Engineer: The target is a PilZ domain-containing protein from Rhizobiaceae: MEQPDRRRQPRLRALKAGRAILPGGHSTFDCMIRNLSPLGAKVSFESTADIPPQFRLRLEDGTTHDCAVKWRSPREIGVEFLDALAS

The starting nanobody is: QVQLVESGGGSVQPGESLRLSCQASGRSISLFLMAWYRQAPGKQRELVARITRHGYTSYGDSAWGRFTISRDNTRNTVYLQMTSLNVEDTAVYYCNGYTAKDGDFGEADEYWGRGTQVTVSS

Backbone model:
Amino acid sequence: MEQPDRRRQPRLRALKAGRAILPGGHSTFDCMIRNLSPLGAKVSFESTADIPPQFRLRLEDGTTHDCAVKWRSPREIGVEFLDALAS
Amino acid sequence: QVQLVESGGGSVQPGESLRLSCQASGRSISLFLMAWYRQAPGKQRELVARITRHGYTSYGDSAWGRFTISRDNTRNTVYLQMTSLNVEDTAVYYCNGYTAKDGDFGEADEYWGRGTQVTVSS
Repeated sequence: MEQPDRRRQPRLRALKAGRAILPGGHSTFDCMIRNLSPLGAKVSFESTADIPPQFRLRLEDGTTHDCAVKWRSPREIGVEFLDALAS
Repeated sequence: QVQLVESGGGSVQPGESLRLSCQASGRSISLFLMAWYRQAPGKQRELVARITRHGYTSYGDSAWGRFTISRDNTRNTVYLQMTSLNVEDTAVYYCNGYTAKDGDFGEADEYWGRGTQVTVSS
């Protein structure tokens, strides 16, 4: 079976799409995961102005983390995961 | 530099209990996510238990209801209390820790102990 050259994939594996789910569950924001560890993540948004101090982060694989904002810039948020779930 | 040293492993009969300890040195574990993993012969390493620096815990499916992770930050030690042991719990048990690199929770420094053997046999 002929396969395309897999080394030419357009997407870096370290950059993952995510979704911030705000308290109440009715508002969400698309984001990109820049760094990820069992402790937390660095997450970029188009704008961070409307992201609350705590929110839930949903990853592409369906994993969800309870997040506390540790620092914020106009387009990036560093979060600590408050839960102990394996990612 | 952080070192993690496990102790408390040994041979026991089914139904018995063991308490594993993980002594850390070099840095305080008060800032660490700590965990126990295990690896049985021919199997992949699997999560047994995790405890956050805030005290929240989670357990792998094989450990739920029987094992308890706890931490004593003043002794710089993490424990795994194992009860109702069975033969399938035979494995090398590893202590694991993560801490944020320069305050960046997305880039963690990871540490592993050398492991302690637990053998359950009749």

How does it sit?

Analyst: Every structure and binding effect here comes from computation, not experiment. Numbering is sequential along each chain. The binder's L33, Y98 and A108 gather around target L39. In CDR3, F105 hydrogen-bonds through its backbone to target S37 and G40, while CDR2 meets target E80, A84 and L85.

Engineer: Take R50M, T57S and F105W. R50 hydrogen-bonds to target L85's backbone, T57 grazes A84, and F105 lies against L39, G40, K70 and E80. Is this variant a downgrade?

Analyst: Yes, a large predicted downgrade. No reliable pose emerges, though methionine's inability to replace arginine's hydrogen bond may contribute.

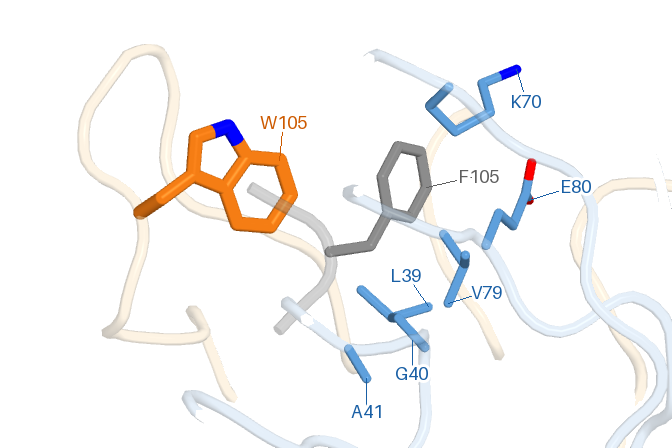
F105W overlaid on the baseline pose near target L39, K70 and E80, with the old side chain gray, the new orange and target residues blue. The close-ups each come from a single predicted structure, whose polar contacts are dashed; the text goes by what most predictions agree on, which may be fewer bonds.

Engineer: L33 rests on target P38 and L39. Combining L33D with R50M and T57I would impair recognition. True?

Analyst: True, predicted recognition is badly impaired, with no dependable pose. Aspartate probably suits that nonpolar patch poorly, and R50 is missing again.

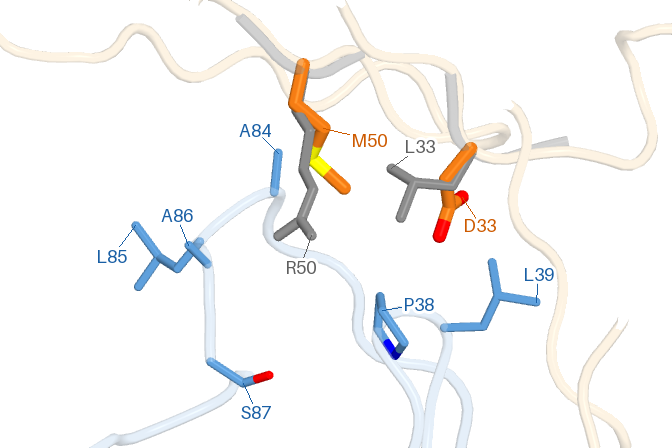
R50M and L33D overlaid near target P38, L39 and L85.

Engineer: G106 bonds backbone to backbone with target L36. Do L33I, F105Y and G106S hurt or help?

Analyst: They hurt predicted binding greatly. The placement is uncertain, so contacts cannot explain why such modest mutations cost so much.

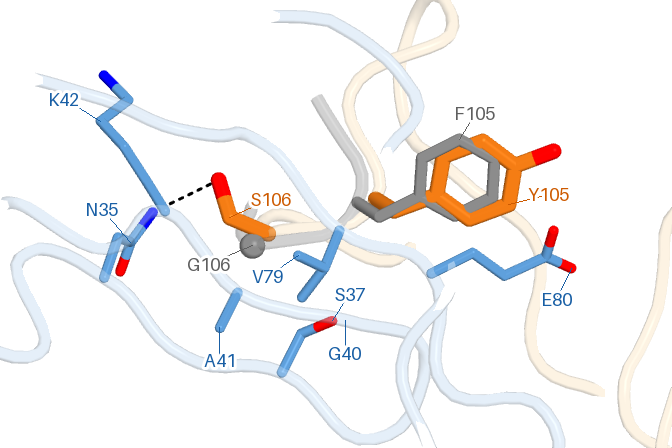
F105Y and G106S beside target N35, K42 and E80.

Engineer: Y98 shares target P38 and L39 with binder L33, and T99 skims L39. Is binding preserved with L33F, Y98T and T99D?

Analyst: No, it is predicted to fall sharply, leaving no clear pose. Reshaping that hydrophobic cluster and adding charge may spoil the fit.

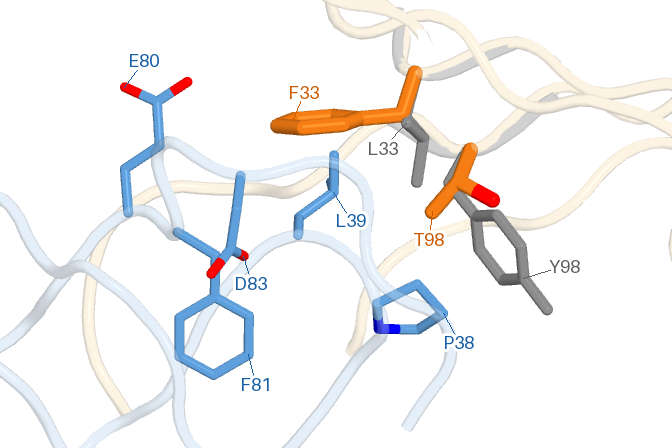
L33F and Y98T overlaid near target P38 and L39.

Engineer: R53 forms a salt bridge with target E80 near K70, A100 brushes L39, and E107 touches N35. Should R53K, A100L and E107H count as a downgrade?

Analyst: Yes, a severe one in the predictions, without a settled pose. Lysine keeps the charge but may lack the geometry for that bridge.

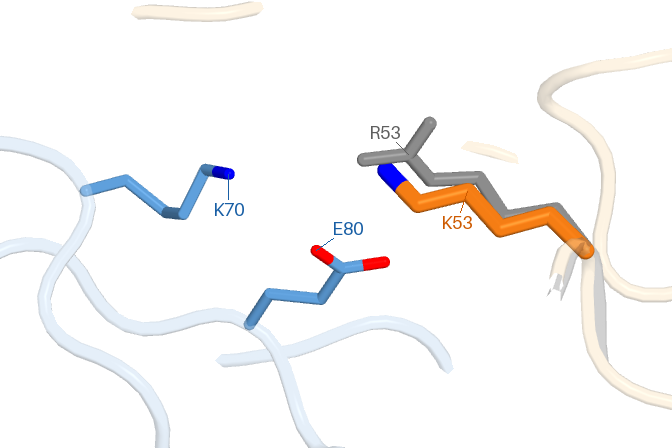
R53K overlaid near target K70 and E80.

Engineer: S58 hydrogen-bonds to target A84's backbone, while G106 and E107 meet L36 and N35. S58N, G106H and E107Q would impair recognition. True?

Analyst: Not true; predicted recognition improves, making this the baseline. H106 packs against target N35, A41 and K42, N58 rests on A84, and Q107 grazes S37 and L39. Binder H54 and Y56 gain packing on target E80 and L82. Added surface contact plausibly outweighs the hydrogen bonds lost at binder positions 50, 58 and 106.

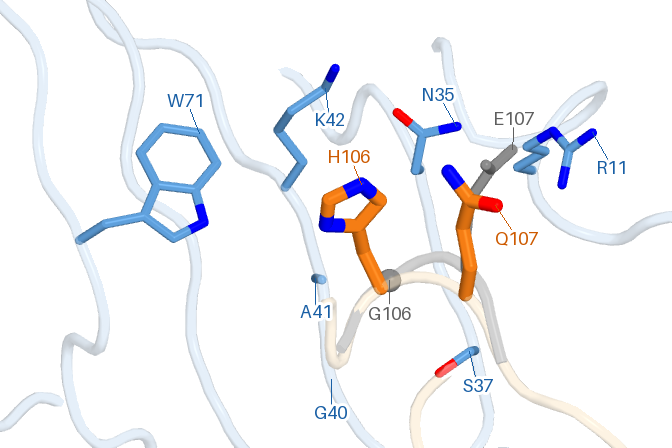
G106H and E107Q beside target N35, S37, A41 and K42.

Engineer: With N58 now on target A84, do R53K, N58E and F105Y hurt or help?

Analyst: They hurt modelled binding badly, and no pose is trustworthy. R53K and F105Y each recur from earlier losses, but neither is isolated.

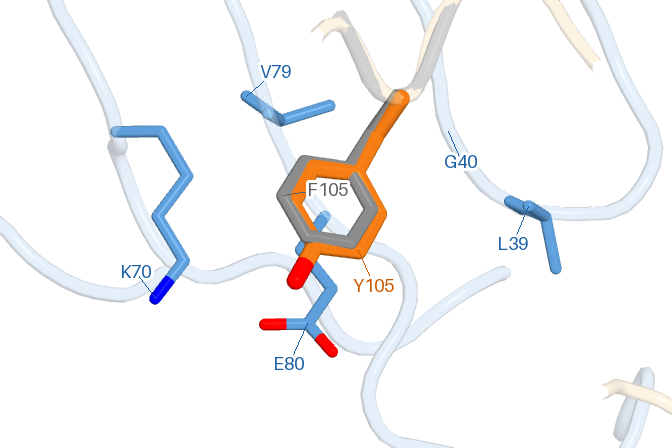
F105Y beside target L39, K70 and E80.

Engineer: L33S, Y98W and F105L all replace residues touching target L39. Is binding preserved?

Analyst: No, expected binding drops steeply, with no firm placement. Changing so much around one leucine probably disrupts its hydrophobic cover.

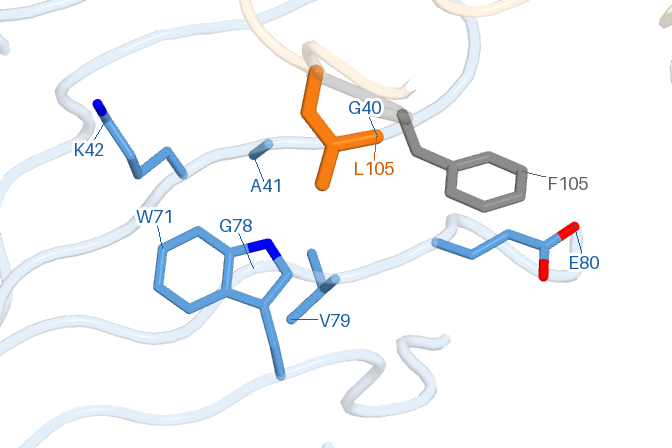
F105L overlaid near target G40, V79 and E80.

Engineer: Are T57I and F105S a downgrade, given T57's light touch on target A84 and F105's packing against L39, K70 and E80?

Analyst: Yes, a major predicted downgrade. The pose is unresolved, but serine is probably too small and polar to replace the ring.

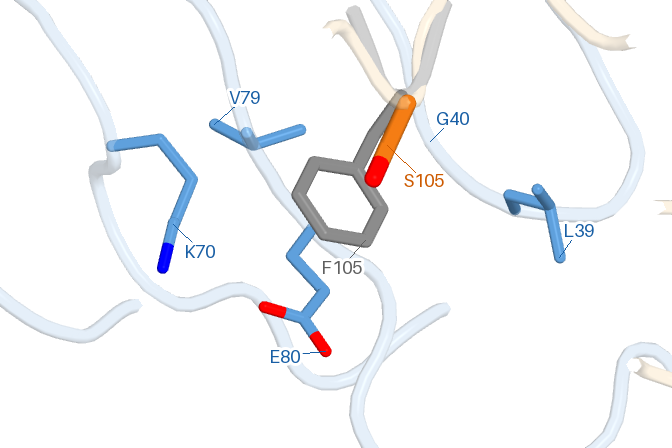
F105S beside target L39, K70 and E80.

Engineer: T52 lies against target D83 and A84, and Y98 and F105 flank L39. T52S, Y98F and F105W would impair recognition. True?

Analyst: Not true; predicted recognition holds about steady, and the baseline stays. F98 and W105 keep their predecessors' contacts, S52 hydrogen-bonds to target L82's backbone, and binder N58 reaches target L85. Y98's hydroxyl looks dispensable, and tryptophan's tolerance here points suspicion at R50M in the first variant.

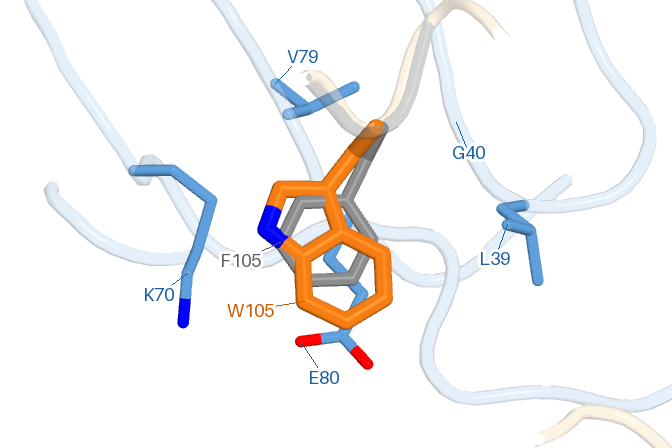
F105W beside target L39, K70 and E80.

Engineer: H54 hydrogen-bonds to target E80 and contacts L82, while D104 skims W71. Does binding survive H54F and D104S?

Analyst: No, computed binding is far weaker, with no convincing pose. Phenylalanine cannot hydrogen-bond to the glutamate, a likely cost.

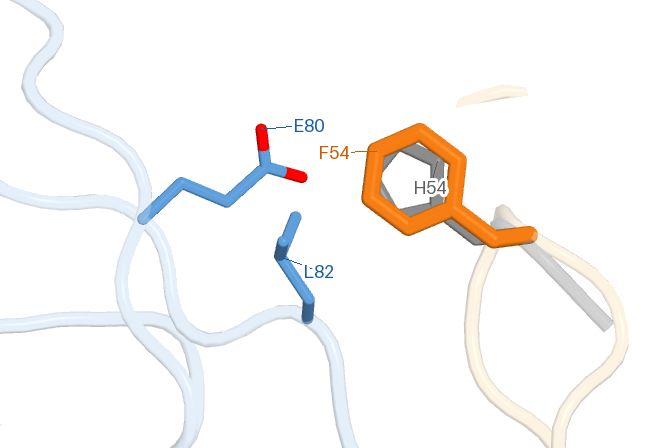
H54F overlaid near target E80 and L82.

Engineer: A100 just reaches target L39, which F105 leans on. Do A100K and F105V hurt or help?

Analyst: They hurt heavily in the predictions. Without a reliable pose, the lost ring and a charge near that leucine are both suspects.

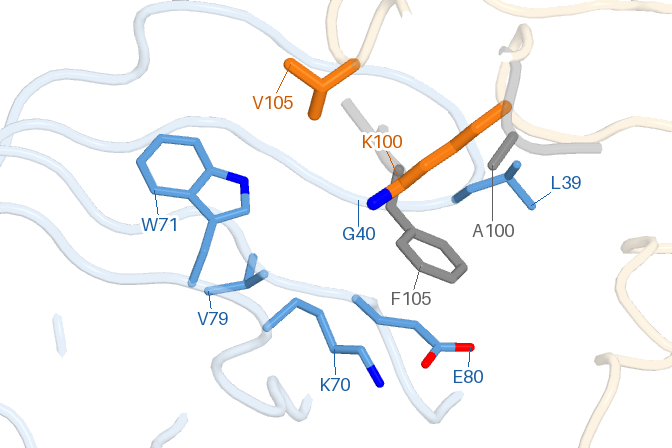
F105V and A100K overlaid near target L39, K70 and E80.

Engineer: T52 contacts target D83 and A84, and H106 covers N35, A41 and K42. Is binding preserved with T52N and H106A?

Analyst: Preserved and predicted to improve, so both join the baseline. N52 hydrogen-bonds to target L82's backbone, and A106 keeps histidine's partners. A methyl group apparently suffices there, while the amide may add a useful anchor.

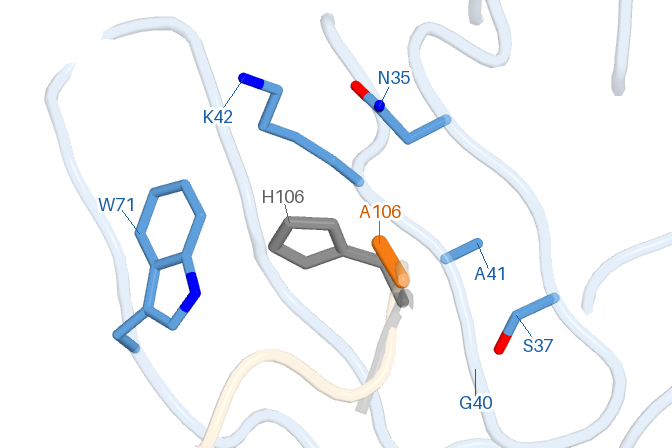
H106A beside target N35, A41 and K42.

Engineer: N58 touches target A84 and L85, T99 grazes L39, and D109 has no lasting contact. Are N58S, T99I and D109E a downgrade?

Analyst: No, a predicted upgrade, and the new baseline. S58 regains its hydrogen bond to target A84's backbone, and binder R50 packs against target A86. I99 still only grazes, and E109 stays uninvolved, so serine is the likeliest contributor, though not isolated.

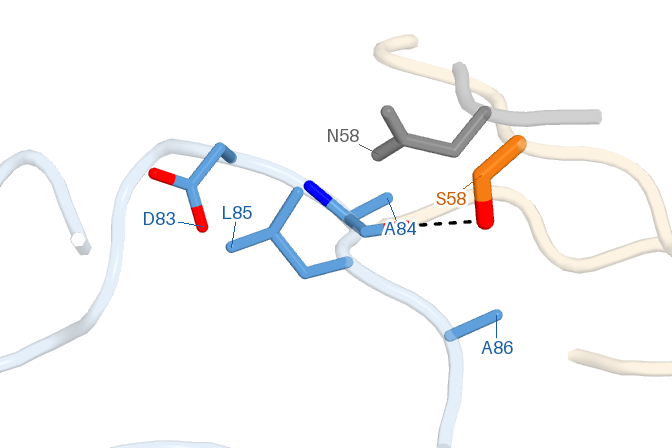
N58S beside target A84, L85 and A86.

Engineer: S58Y, I99S and F105I replace that serine and two neighbours of target L39. They would impair recognition. True?

Analyst: True, modelled recognition declines. Y58 lies on target A84 and L85 without the hydrogen bond, and binder R50 loses its own. S99 still skims target L39. I105 keeps its backbone bonds and touches target V79 and E80, but leaves L39 and K70. These losses probably add up.

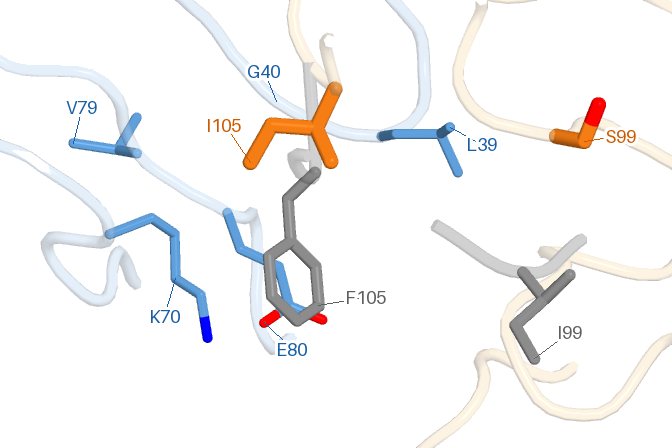
F105I and I99S beside target L39, V79 and E80.

Engineer: L33 and A108 press on target L39, and A100 brushes it. Do L33N, A100R and A108K hurt or help?

Analyst: They hurt predicted binding severely, leaving no credible pose. Polar and charged groups likely make poor company for the leucine.

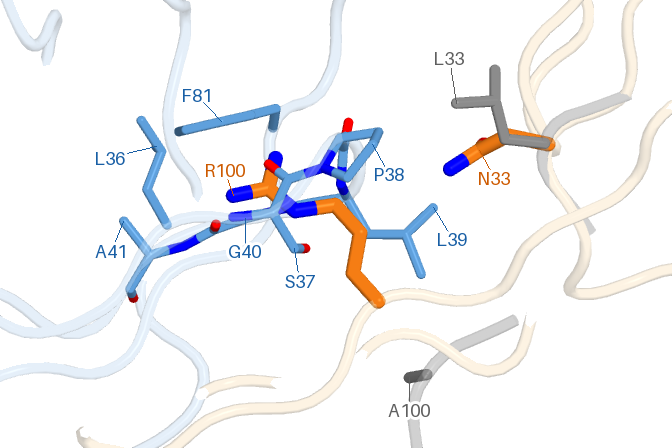
L33N and A100R overlaid near target P38 and L39.

Engineer: N52 now bonds to the backbone of target L82 and D83; binder L31 and D102 make no stable contact. Is binding preserved with L31F, N52T and D102G?

Analyst: No, predicted binding is reduced. T52 merely touches target A84, binder R50 leaves target A86, and F31 and G102 stay unengaged. The missing hydrogen bonds are the likely cause.

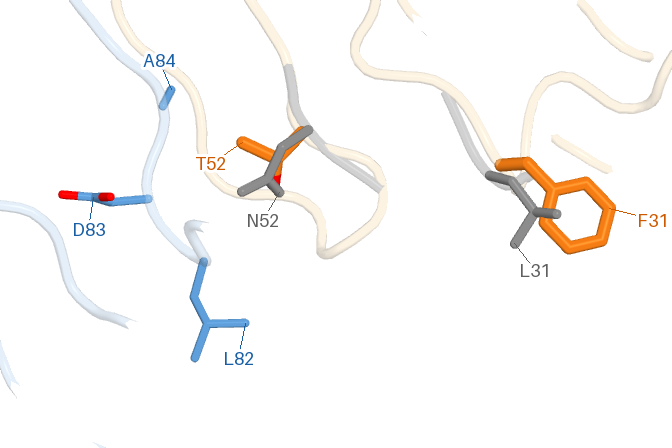
N52T and L31F near target L82, D83 and A84, with the old binder overlaid on the new pose.

Engineer: G103 has no regular partner, while A106 sits against target N35, A41 and K42. Are G103L and A106G a downgrade?

Analyst: Yes, a large predicted one, with no assured pose. Losing the methyl may matter, but the starting design docks with G106, so leucine at 103 may also distort the loop.

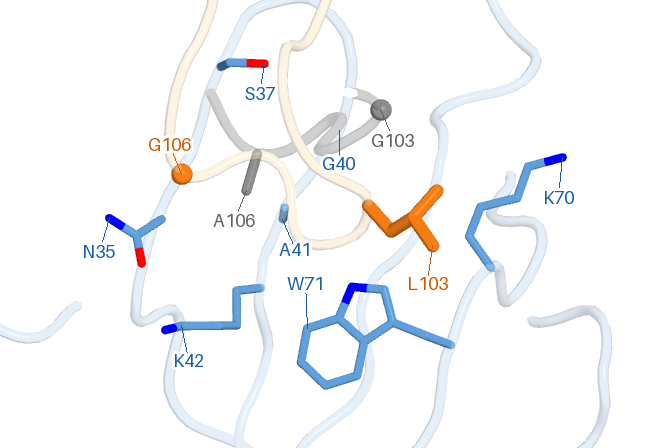
A106G and G103L overlaid near target N35, A41 and K42.

Engineer: Which design comes out best?

Analyst: The one carrying T52N, T99I, G106A, E107Q and D109E. Its predicted binding is far better than the start's, with moderate confidence in the interface: QVQLVESGGGSVQPGESLRLSCQASGRSISLFLMAWYRQAPGKQRELVARINRHGYTSYGDSAWGRFTISRDNTRNTVYLQMTSLNVEDTAVYYCNGYIAKDGDFAQAEEYWGRGTQVTVSS

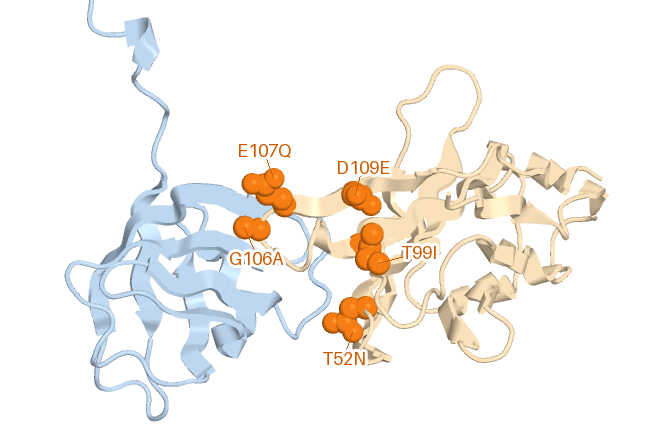
The final complex, with the target pale blue, the binder pale orange and side chains that differ from the start as orange spheres.

Engineer: What does this target want from a binder?

Analyst: The predictions favor hydrophobic cover for target P38 and L39, from binder L33, A108 and tyrosine or phenylalanine at 98. Binder position 105 suits phenylalanine, with tryptophan tolerated in one setting, and 106 suits alanine. Binder R53 and H54 supply polar partners for target E80, while R50, N52 and S58 hydrogen-bond to the target backbone between L82 and L85.

They disfavor charges around target L39, nonaromatic residues or tyrosine at binder 105, and removing those polar anchors without compensating contact. Because the mutations come in groups, each single-position preference remains an inference.